# Minibinder design against a Staphylococcus eL8/eL30/eS12/Gadd45 domain protein

The target is a ribosomal protein eL8/eL30/eS12/Gadd45 domain-containing protein from Staphylococcus.

Target sequence: MTKEKIFNFLGLAMRARKVKAGESVLLTEIKKQNVKLVILASDASENSIKNIQNKCETYHVPFRIFGTRAELGQSLGKAKRVNVGVTDSGFAKKLKAMIDEYCKE

Starting binder: PSGEELRKLEEELRMLKNMSAALMEAPDDPKYNREKMVQGVMLYFDFSEEDGERAVDAFLDAANKGESEEAIYEAFKKVALEALARQ

Backbone model:
């Protein structure tokens, strides 16, 4: 499993319109149960991580730290992104498995 | 079909629509060439390389003929459902 494969697949999820980004948008969508996986940048601020992690725990949304802000932004064709939410269960399930496999190596 | 079999088919159709929508936007982006489309389809559906290629080529063949988005989706869906049935 490579970072490039994961970011390419995240980019496909974005093209399917199954990715949201931005802390305020994500906190709202997490509460609505529309987010199936949250990915946080490894270089995100401690406060941002804590805010989103607490919300994910409260609403039982899986959460992973993966990639830098620059890498996440680039995968979406966007500026740097601190966080992204995957809103489709199919994309979320596979992305979670890919990240977990990458991190075990 | 059982309730579980119907639920599985409904999920597969939802996934097929999601992937088809992603592929519709890929042709104008040099980042998402045929090889990356095949990789994405293989990952999303747990397809072999052969099945991923067949599904993407069905999509691209219909798109290159200038067919409607619905016809492109139906071409992709037909091949992908056959592959899913073999799993």
């Amino acid at each position: 499993m490579t970072k490039e494969k994961i970011f390419n697949f995240l980019g496909l999820a974005m093209r399917a319109r199954k990715v949201k980004a931005g802390e305020s948008v994500l906190l709202t969508e997490i509460k609505k149960q529309n987010v199936k996986l949250v990915i946080l940048a490894s270089d995100a601020s401690e406060n941002s991580i804590k805010n989103i992690q607490n919300k994910c725990e409260t609403y039982h949304v899986p959460f992973r730290i993966f990639g830098t802000r620059a890498e996440l932004g680039q995968s979406l064709g966007k500026a740097k992104r601190v966080n992204v939410g995957v809103t489709d269960s199919g994309f979320a399930k596979k992305l979670k498995a890919m990240i977990d496999e990458y991190c075990k190596e | 079909p059982s309730g579980e079999e119907l639920r599985k088919l409904e999920e597969e159709l939802r996934m097929l629509k999601n992937m088809s929508a992603a592929l519709m936007e890929a042709p104008d982006d040099p980042k998402y060439n045929r090889e990356k489309m095949v990789q994405g389809v293989m990952l999303y559906f747990d397809f072999s390389e052969e099945d991923g290629e067949r599904a993407v080529d069905a999509f691209l063949d219909a798109a290159n003929k200038g067919e409607s988005e619905e016809a492109i989706y139906e071409a992709f869906k037909k091949v992908a459902l056959e592959a899913l049935a073999r799993q």

All structures and binding outcomes here come from computational prediction, and none has been measured.

Step 1. Here is what p.Ala21Met/p.Tyr32Phe does to the starting binder: it raises predicted affinity. In helix 1, Ala21 only grazes target Arg15, whereas the longer Met21 rests against target Ala16. In the binder's loop, Phe32 keeps the tyrosine's contact with target Arg15 and adds target Leu12. Both mutations plausibly bury more nonpolar surface, though their shares cannot be separated. This variant becomes the parent, the best design so far, on which the next step builds.

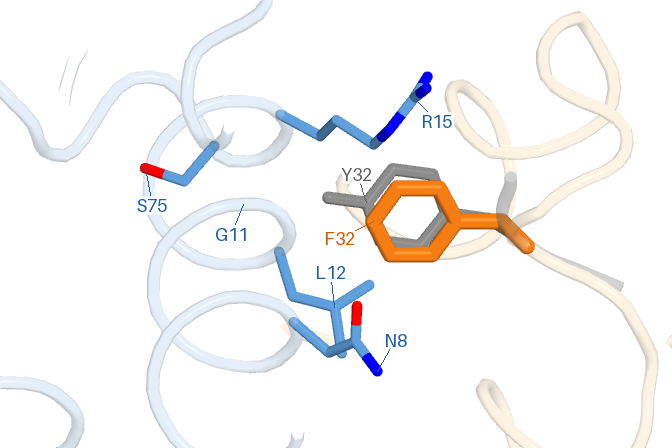
p.Tyr32Phe near target Gly11, Leu12 and Arg15, with the old side chain in gray, the new one in orange and target residues in blue. Throughout, dashed lines are the polar contacts of just the one model drawn; the discussion ignores those that don't recur across predictions.

Step 2. Swapped into the parent, p.Ala26Leu/p.Asp29Pro severely impairs modelled binding. Ala26 in helix 1 lightly touches target Arg15, and Asp29 in the loop forms a salt bridge with it. Neither replacement holds a steady target contact. Proline removes the charge and restricts the backbone, so it may distort the loop, but the bulkier leucine could also be responsible. The parent stays.

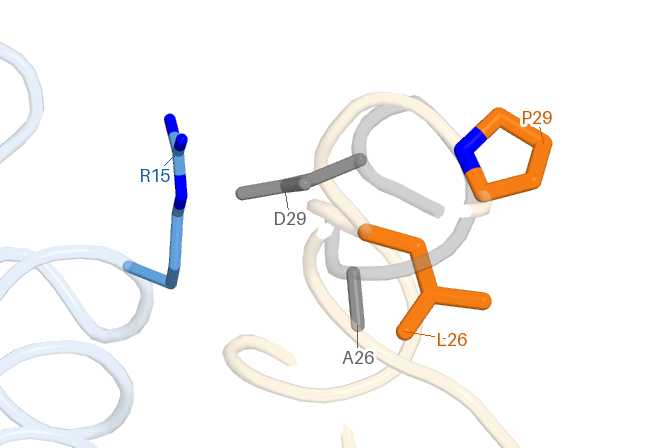
p.Ala26Leu/p.Asp29Pro with target Arg15.

Step 3. As a result of p.Met24Tyr/p.Gly40Ala, much predicted affinity is lost, and the binder can no longer be placed reliably on the target. Met24 in helix 1 has no lasting target contact, while Gly40 in helix 2 just reaches target Phe9 and Leu12. Even a methyl group might crowd that spot, although an effect of Tyr24 on the binder's fold is also possible. Both mutations are dropped.

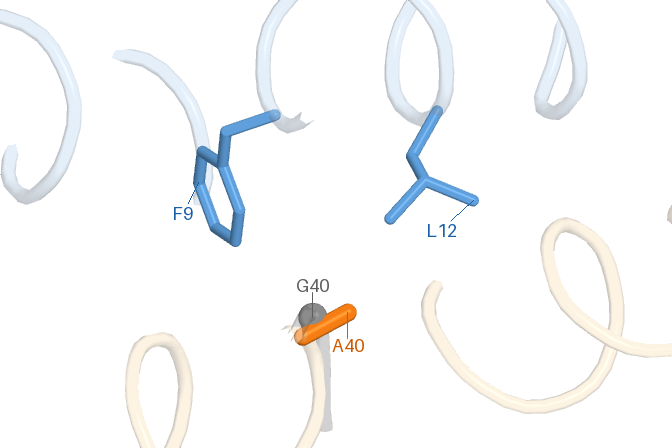
p.Gly40Ala beside target Phe9 and Leu12.

Step 4. The effect of p.Gln39Leu/p.Gly40Asn is a steep fall in predicted affinity, again with no dependable bound structure. In the parent, Gln39 of helix 2 lies against target Lys5. Leucine offers that lysine no polar partner, and asparagine adds polar bulk near target Phe9 and Leu12. Steps 3 and 4 together suggest little room at binder position 40, though neither changes it alone. The parent is kept.

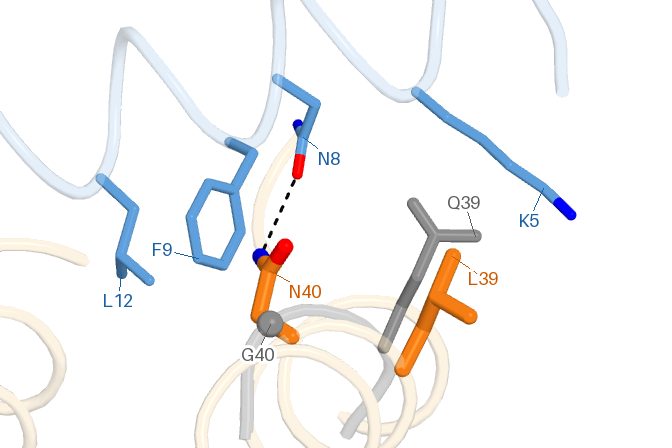
p.Gln39Leu/p.Gly40Asn with target Lys5, Asn8, Phe9 and Leu12.

Step 5. Introduced into the parent, p.Met21Gln/p.Met24Phe leaves computed binding about the same. Gln21 meets target Ala16 as methionine does, and Phe24 stays clear of the target, as Met24 does. Elsewhere, binder Arg14 loses its hydrogen bond to target Ser89. That an aromatic ring is tolerated at position 24 strengthens the suspicion on Ala40 in step 3. The pair is not carried forward.

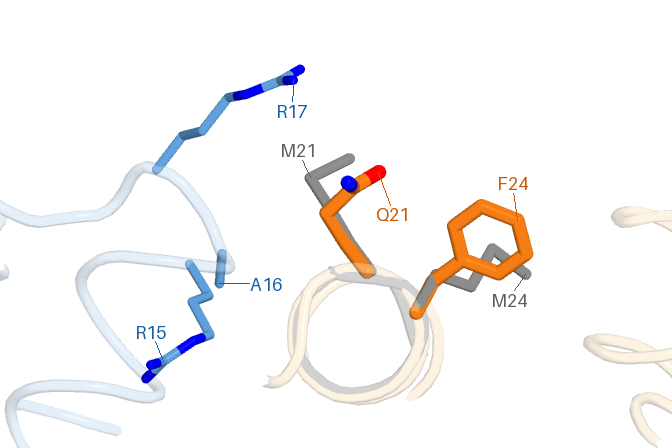
p.Met21Gln/p.Met24Phe near target Arg15, Ala16 and Arg17.

Step 6. With p.Leu43Gly, predicted affinity drops sharply and the binding position becomes uncertain. Leu43 in helix 2 nestles against target Phe9, Lys94 and Met98, whose ring, hydrocarbon stem and thioether suit a nonpolar partner. Glycine removes all of that side-chain packing and may also loosen the helix. This single mutation shows how much the model depends on Leu43, which is retained.

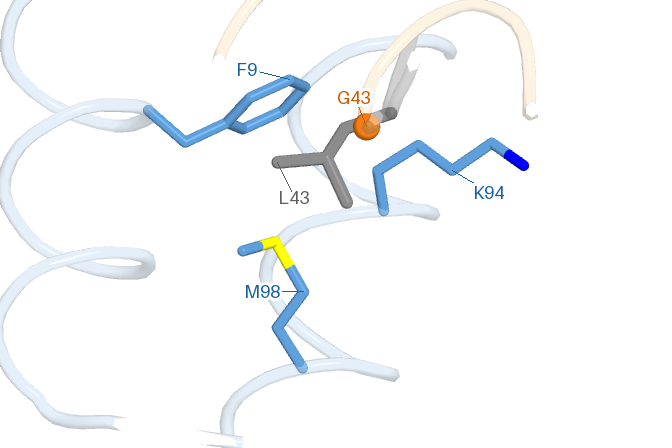
p.Leu43Gly with target Phe9, Lys94 and Met98.

Step 7. Here is what p.Met21Leu does: it keeps predicted affinity roughly unchanged. Leucine takes over methionine's contact with target Ala16. Since glutamine also makes this contact, binder position 21 seems to need reach more than a particular chemistry. The parent keeps Met21.

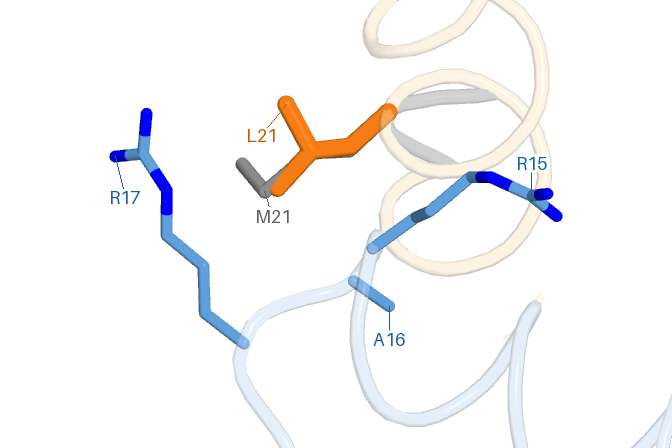
p.Met21Leu near target Arg15, Ala16 and Arg17.

Step 8. Placed in the parent, p.Asp29Glu does not appreciably alter modelled binding. The longer glutamate keeps the charge but fails to hold the salt bridge to target Arg15, and binder Phe32 slips off target Leu12. The bridge thus appears dispensable, so its loss alone is unlikely to explain step 2. Asp29 stays.

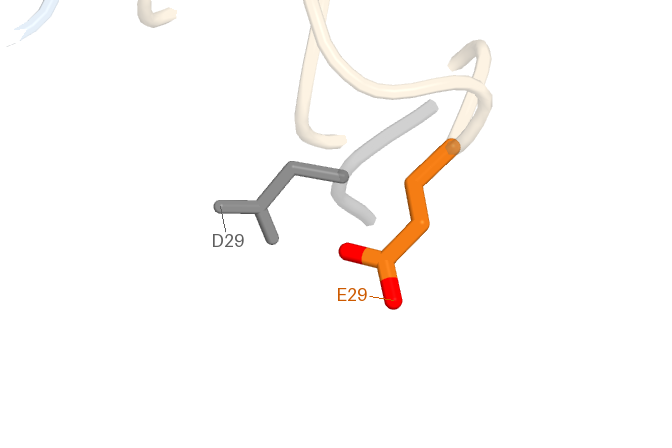
p.Asp29Glu, with the old binder laid onto the new pose and no target residue close enough to draw.

Step 9. As a result of p.Glu10Ile/p.Gln39Glu, predicted affinity is gained. Position 10 in helix 1 has no steady target contact before or after, and Glu39 lies against target Lys5 just as Gln39 does, so the contacts do not explain the gain. A negative charge near the lysine may help, or isoleucine may stabilize the binder itself. This variant is the new parent.

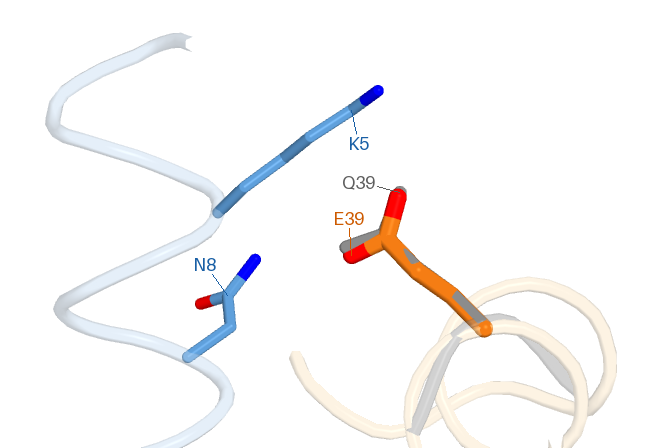
p.Gln39Glu beside target Lys5 and Asn8.

Step 10. The pair p.Ala22Leu/p.Phe32Leu leaves predicted affinity about where it is. Leu22 in helix 1 meets target Leu12, Arg15 and Ala16, as alanine does. The parent's Phe32 covers target Gly11, Leu12 and Arg15, but Leu32 only brushes Leu12. Binder Met19, Met21 and Glu25 lose their packing with target Phe91, Ala16 and Arg15 respectively, while binder Tyr44 gains packing with target Asp88. Added bulk at one position may offset lost bulk at the other. The parent stands.

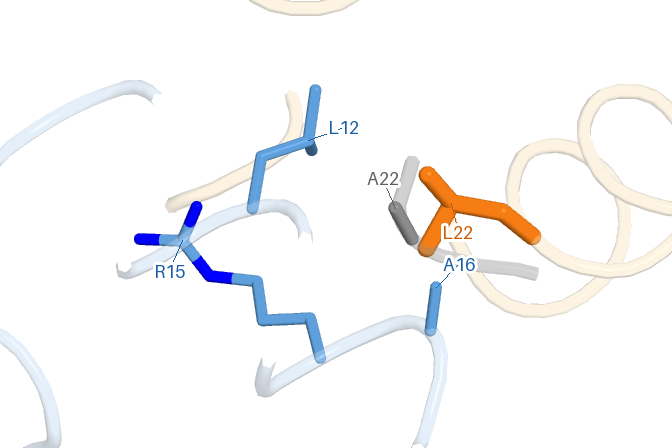
p.Ala22Leu with target Leu12, Arg15 and Ala16.

Step 11. Swapped into the parent, p.Glu25His/p.Tyr44Phe makes little difference to computed binding. In helix 1, His25 preserves the glutamate's packing and main-chain hydrogen bond with target Arg15, and adds a hydrogen bond to that residue's backbone. In helix 2, Phe44 still sits on target Phe9, Gly90 and Phe91 but lacks the hydroxyl that bonds to target Asp88. Binder Leu43 also loses touch with target Lys94. The ring at position 44 seems to matter more than the hydroxyl, unless His25 compensates. Neither mutation is adopted.

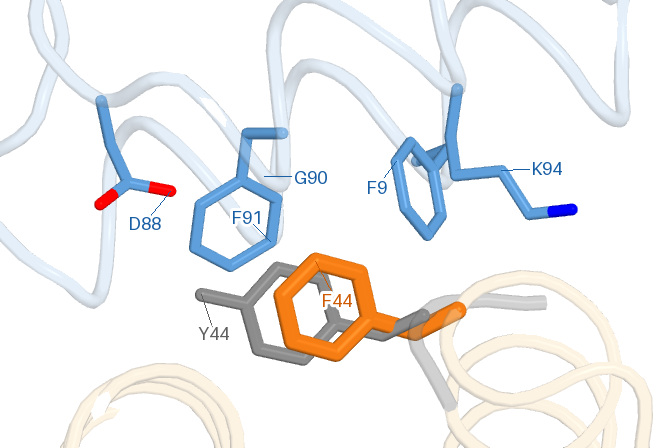
p.Tyr44Phe with target Phe9, Asp88, Gly90, Phe91 and Lys94.

Step 12. Following p.Arg14Phe/p.Ala22Leu, a great deal of predicted affinity is lost, and no reliable complex emerges. Arg14 in helix 1 normally forms a salt bridge with target Asp88 and a hydrogen bond with target Ser89, and phenylalanine can do neither. Leu22 is tolerated in step 10, which points to the loss of arginine. However, it is paired there with the smaller Leu32, and it could be crowded here alongside Phe32. The parent is unchanged.

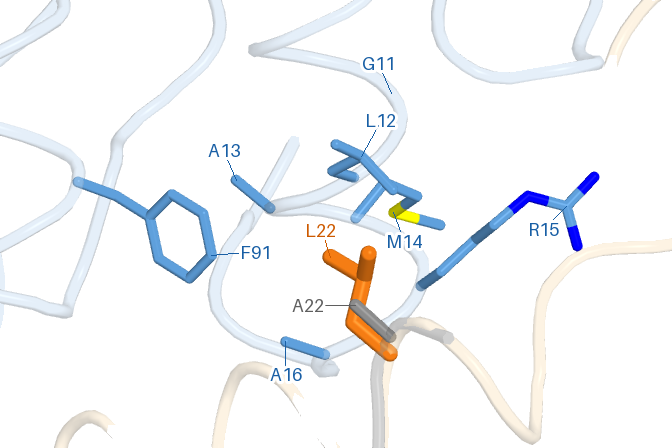
p.Ala22Leu, with the variant laid onto the earlier design's pose, near target Leu12, Arg15, Ala16 and Phe91.

Step 13. Here is what p.Met19Thr/p.Lys31Val does: it greatly lowers predicted affinity. Met19 in helix 1 leans on target Phe91, and Lys31 in the loop skims target Gln74. Neither shorter replacement keeps a steady contact. The interface shifts, with binder Asn18 now against target Phe91 and binder Lys36 and Glu39 hydrogen bonding to target Asn8. Meanwhile, binder Leu43 leaves target Lys94 and binder Tyr44 loses its bond to target Asp88. Poorer nonpolar cover of Phe91 is one plausible cause, though neither mutation is tested alone. Both are discarded.

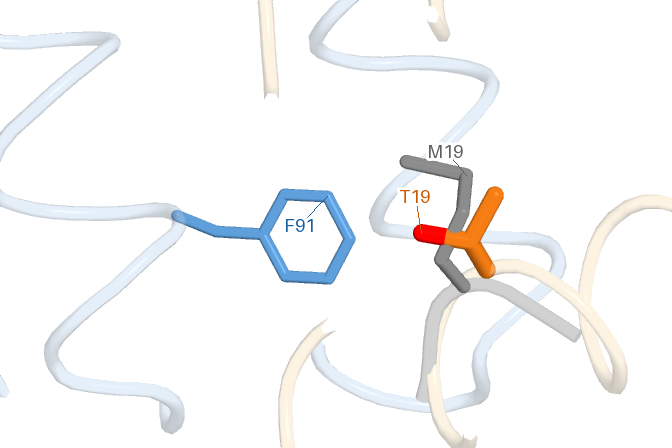
p.Met19Thr beside target Phe91.

Step 14. Added to the parent, p.Glu25Tyr/p.Phe32Tyr impairs modelled binding. Tyr25 still lies against target Arg15 but loses the main-chain hydrogen bond. Tyr32 retains target Leu12 and gives up Gly11 and Arg15. Together with step 1, this fits a preference for a ring without a hydroxyl at binder position 32, although Tyr25 may share the cost. The parent remains.

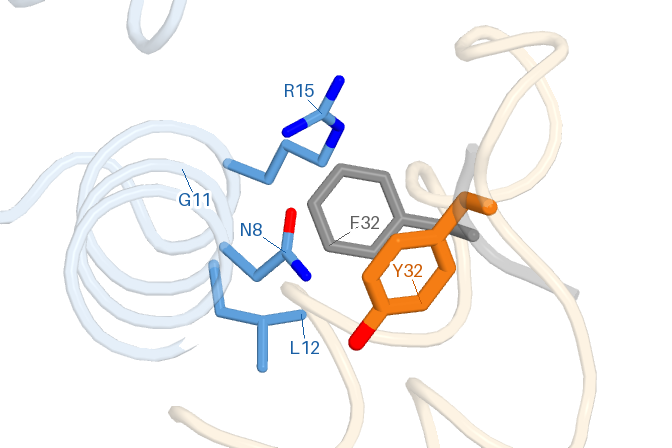
p.Phe32Tyr with target Asn8, Gly11, Leu12 and Arg15.

Step 15. As a result of p.Glu39Gln/p.Tyr44Arg, predicted affinity falls heavily, and the model finds no convincing way to dock the binder. Gln39 removes the charge next to target Lys5, but earlier parents dock with glutamine there. Arg44 is therefore the likelier cause, since it replaces the ring on target Phe9, Gly90 and Phe91 with a flexible, charged chain that is costly to bury. The pair is set aside.

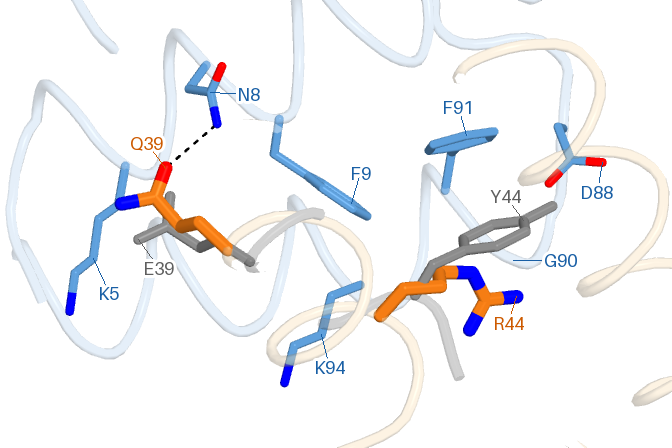
p.Glu39Gln/p.Tyr44Arg with target Lys5, Phe9, Asp88, Gly90 and Phe91.

Step 16. The effect of p.Pro27Val is a rise in predicted affinity. Neither residue at this position, at the end of helix 1, makes a steady target contact. Nearby, binder Lys31 gains a hydrogen bond to the backbone of target Gln74, while binder Lys36 loses a salt bridge with target Glu4. The benefit is presumably indirect, perhaps because removing proline lets the adjoining loop settle differently. This variant becomes the parent.

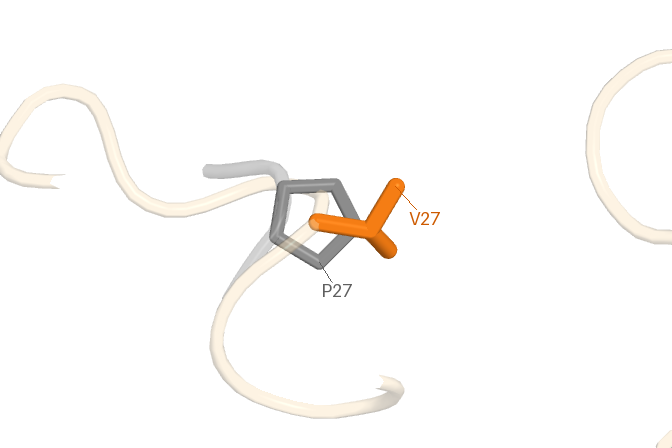
p.Pro27Val, with no target residue close enough to draw.

The best design overall is the step 16 variant, which carries p.Glu10Ile/p.Ala21Met/p.Pro27Val/p.Tyr32Phe/p.Gln39Glu. It is predicted to bind far better than the starting binder, and its interface is modelled with confidence.

Final binder: PSGEELRKLIEELRMLKNMSMALMEAVDDPKFNREKMVEGVMLYFDFSEEDGERAVDAFLDAANKGESEEAIYEAFKKVALEALARQ

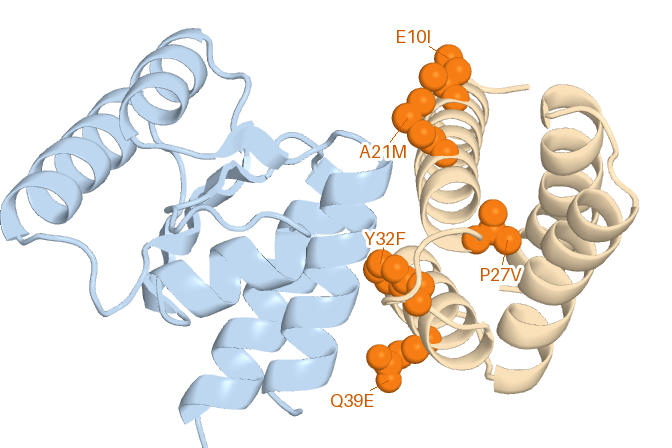
The final complex, with the target in pale blue, the binder in pale orange and side chains that differ from the start as orange spheres.

The predictions favor a binder that covers the target's nonpolar surface and places polar partners around it. Binder Leu43, on target Phe9, Lys94 and Met98, has the most direct support. Steps with paired mutations also favor an aromatic ring at binder position 44 and methionine at 19, both against target Phe91. Phenylalanine at 32 suits target Gly11, Leu12 and Arg15, and position 21 accepts several side chains long enough to reach target Ala16.

Among polar contacts, the predictions favor keeping binder Arg14 on target Asp88 and probably glutamate at 39 near target Lys5. Binder Asn18 and Asp46 pair with target Asp88 and Lys94 but are untested, while the salt bridge from binder Asp29 and the hydroxyl of binder Tyr44 appear less important. Away from the interface, valine is preferred to proline at 27. The changes to avoid are removing the side chain at 43 and, on less direct evidence, enlarging Gly40, putting arginine at 44, shortening Met19, or combining Leu26 with Pro29.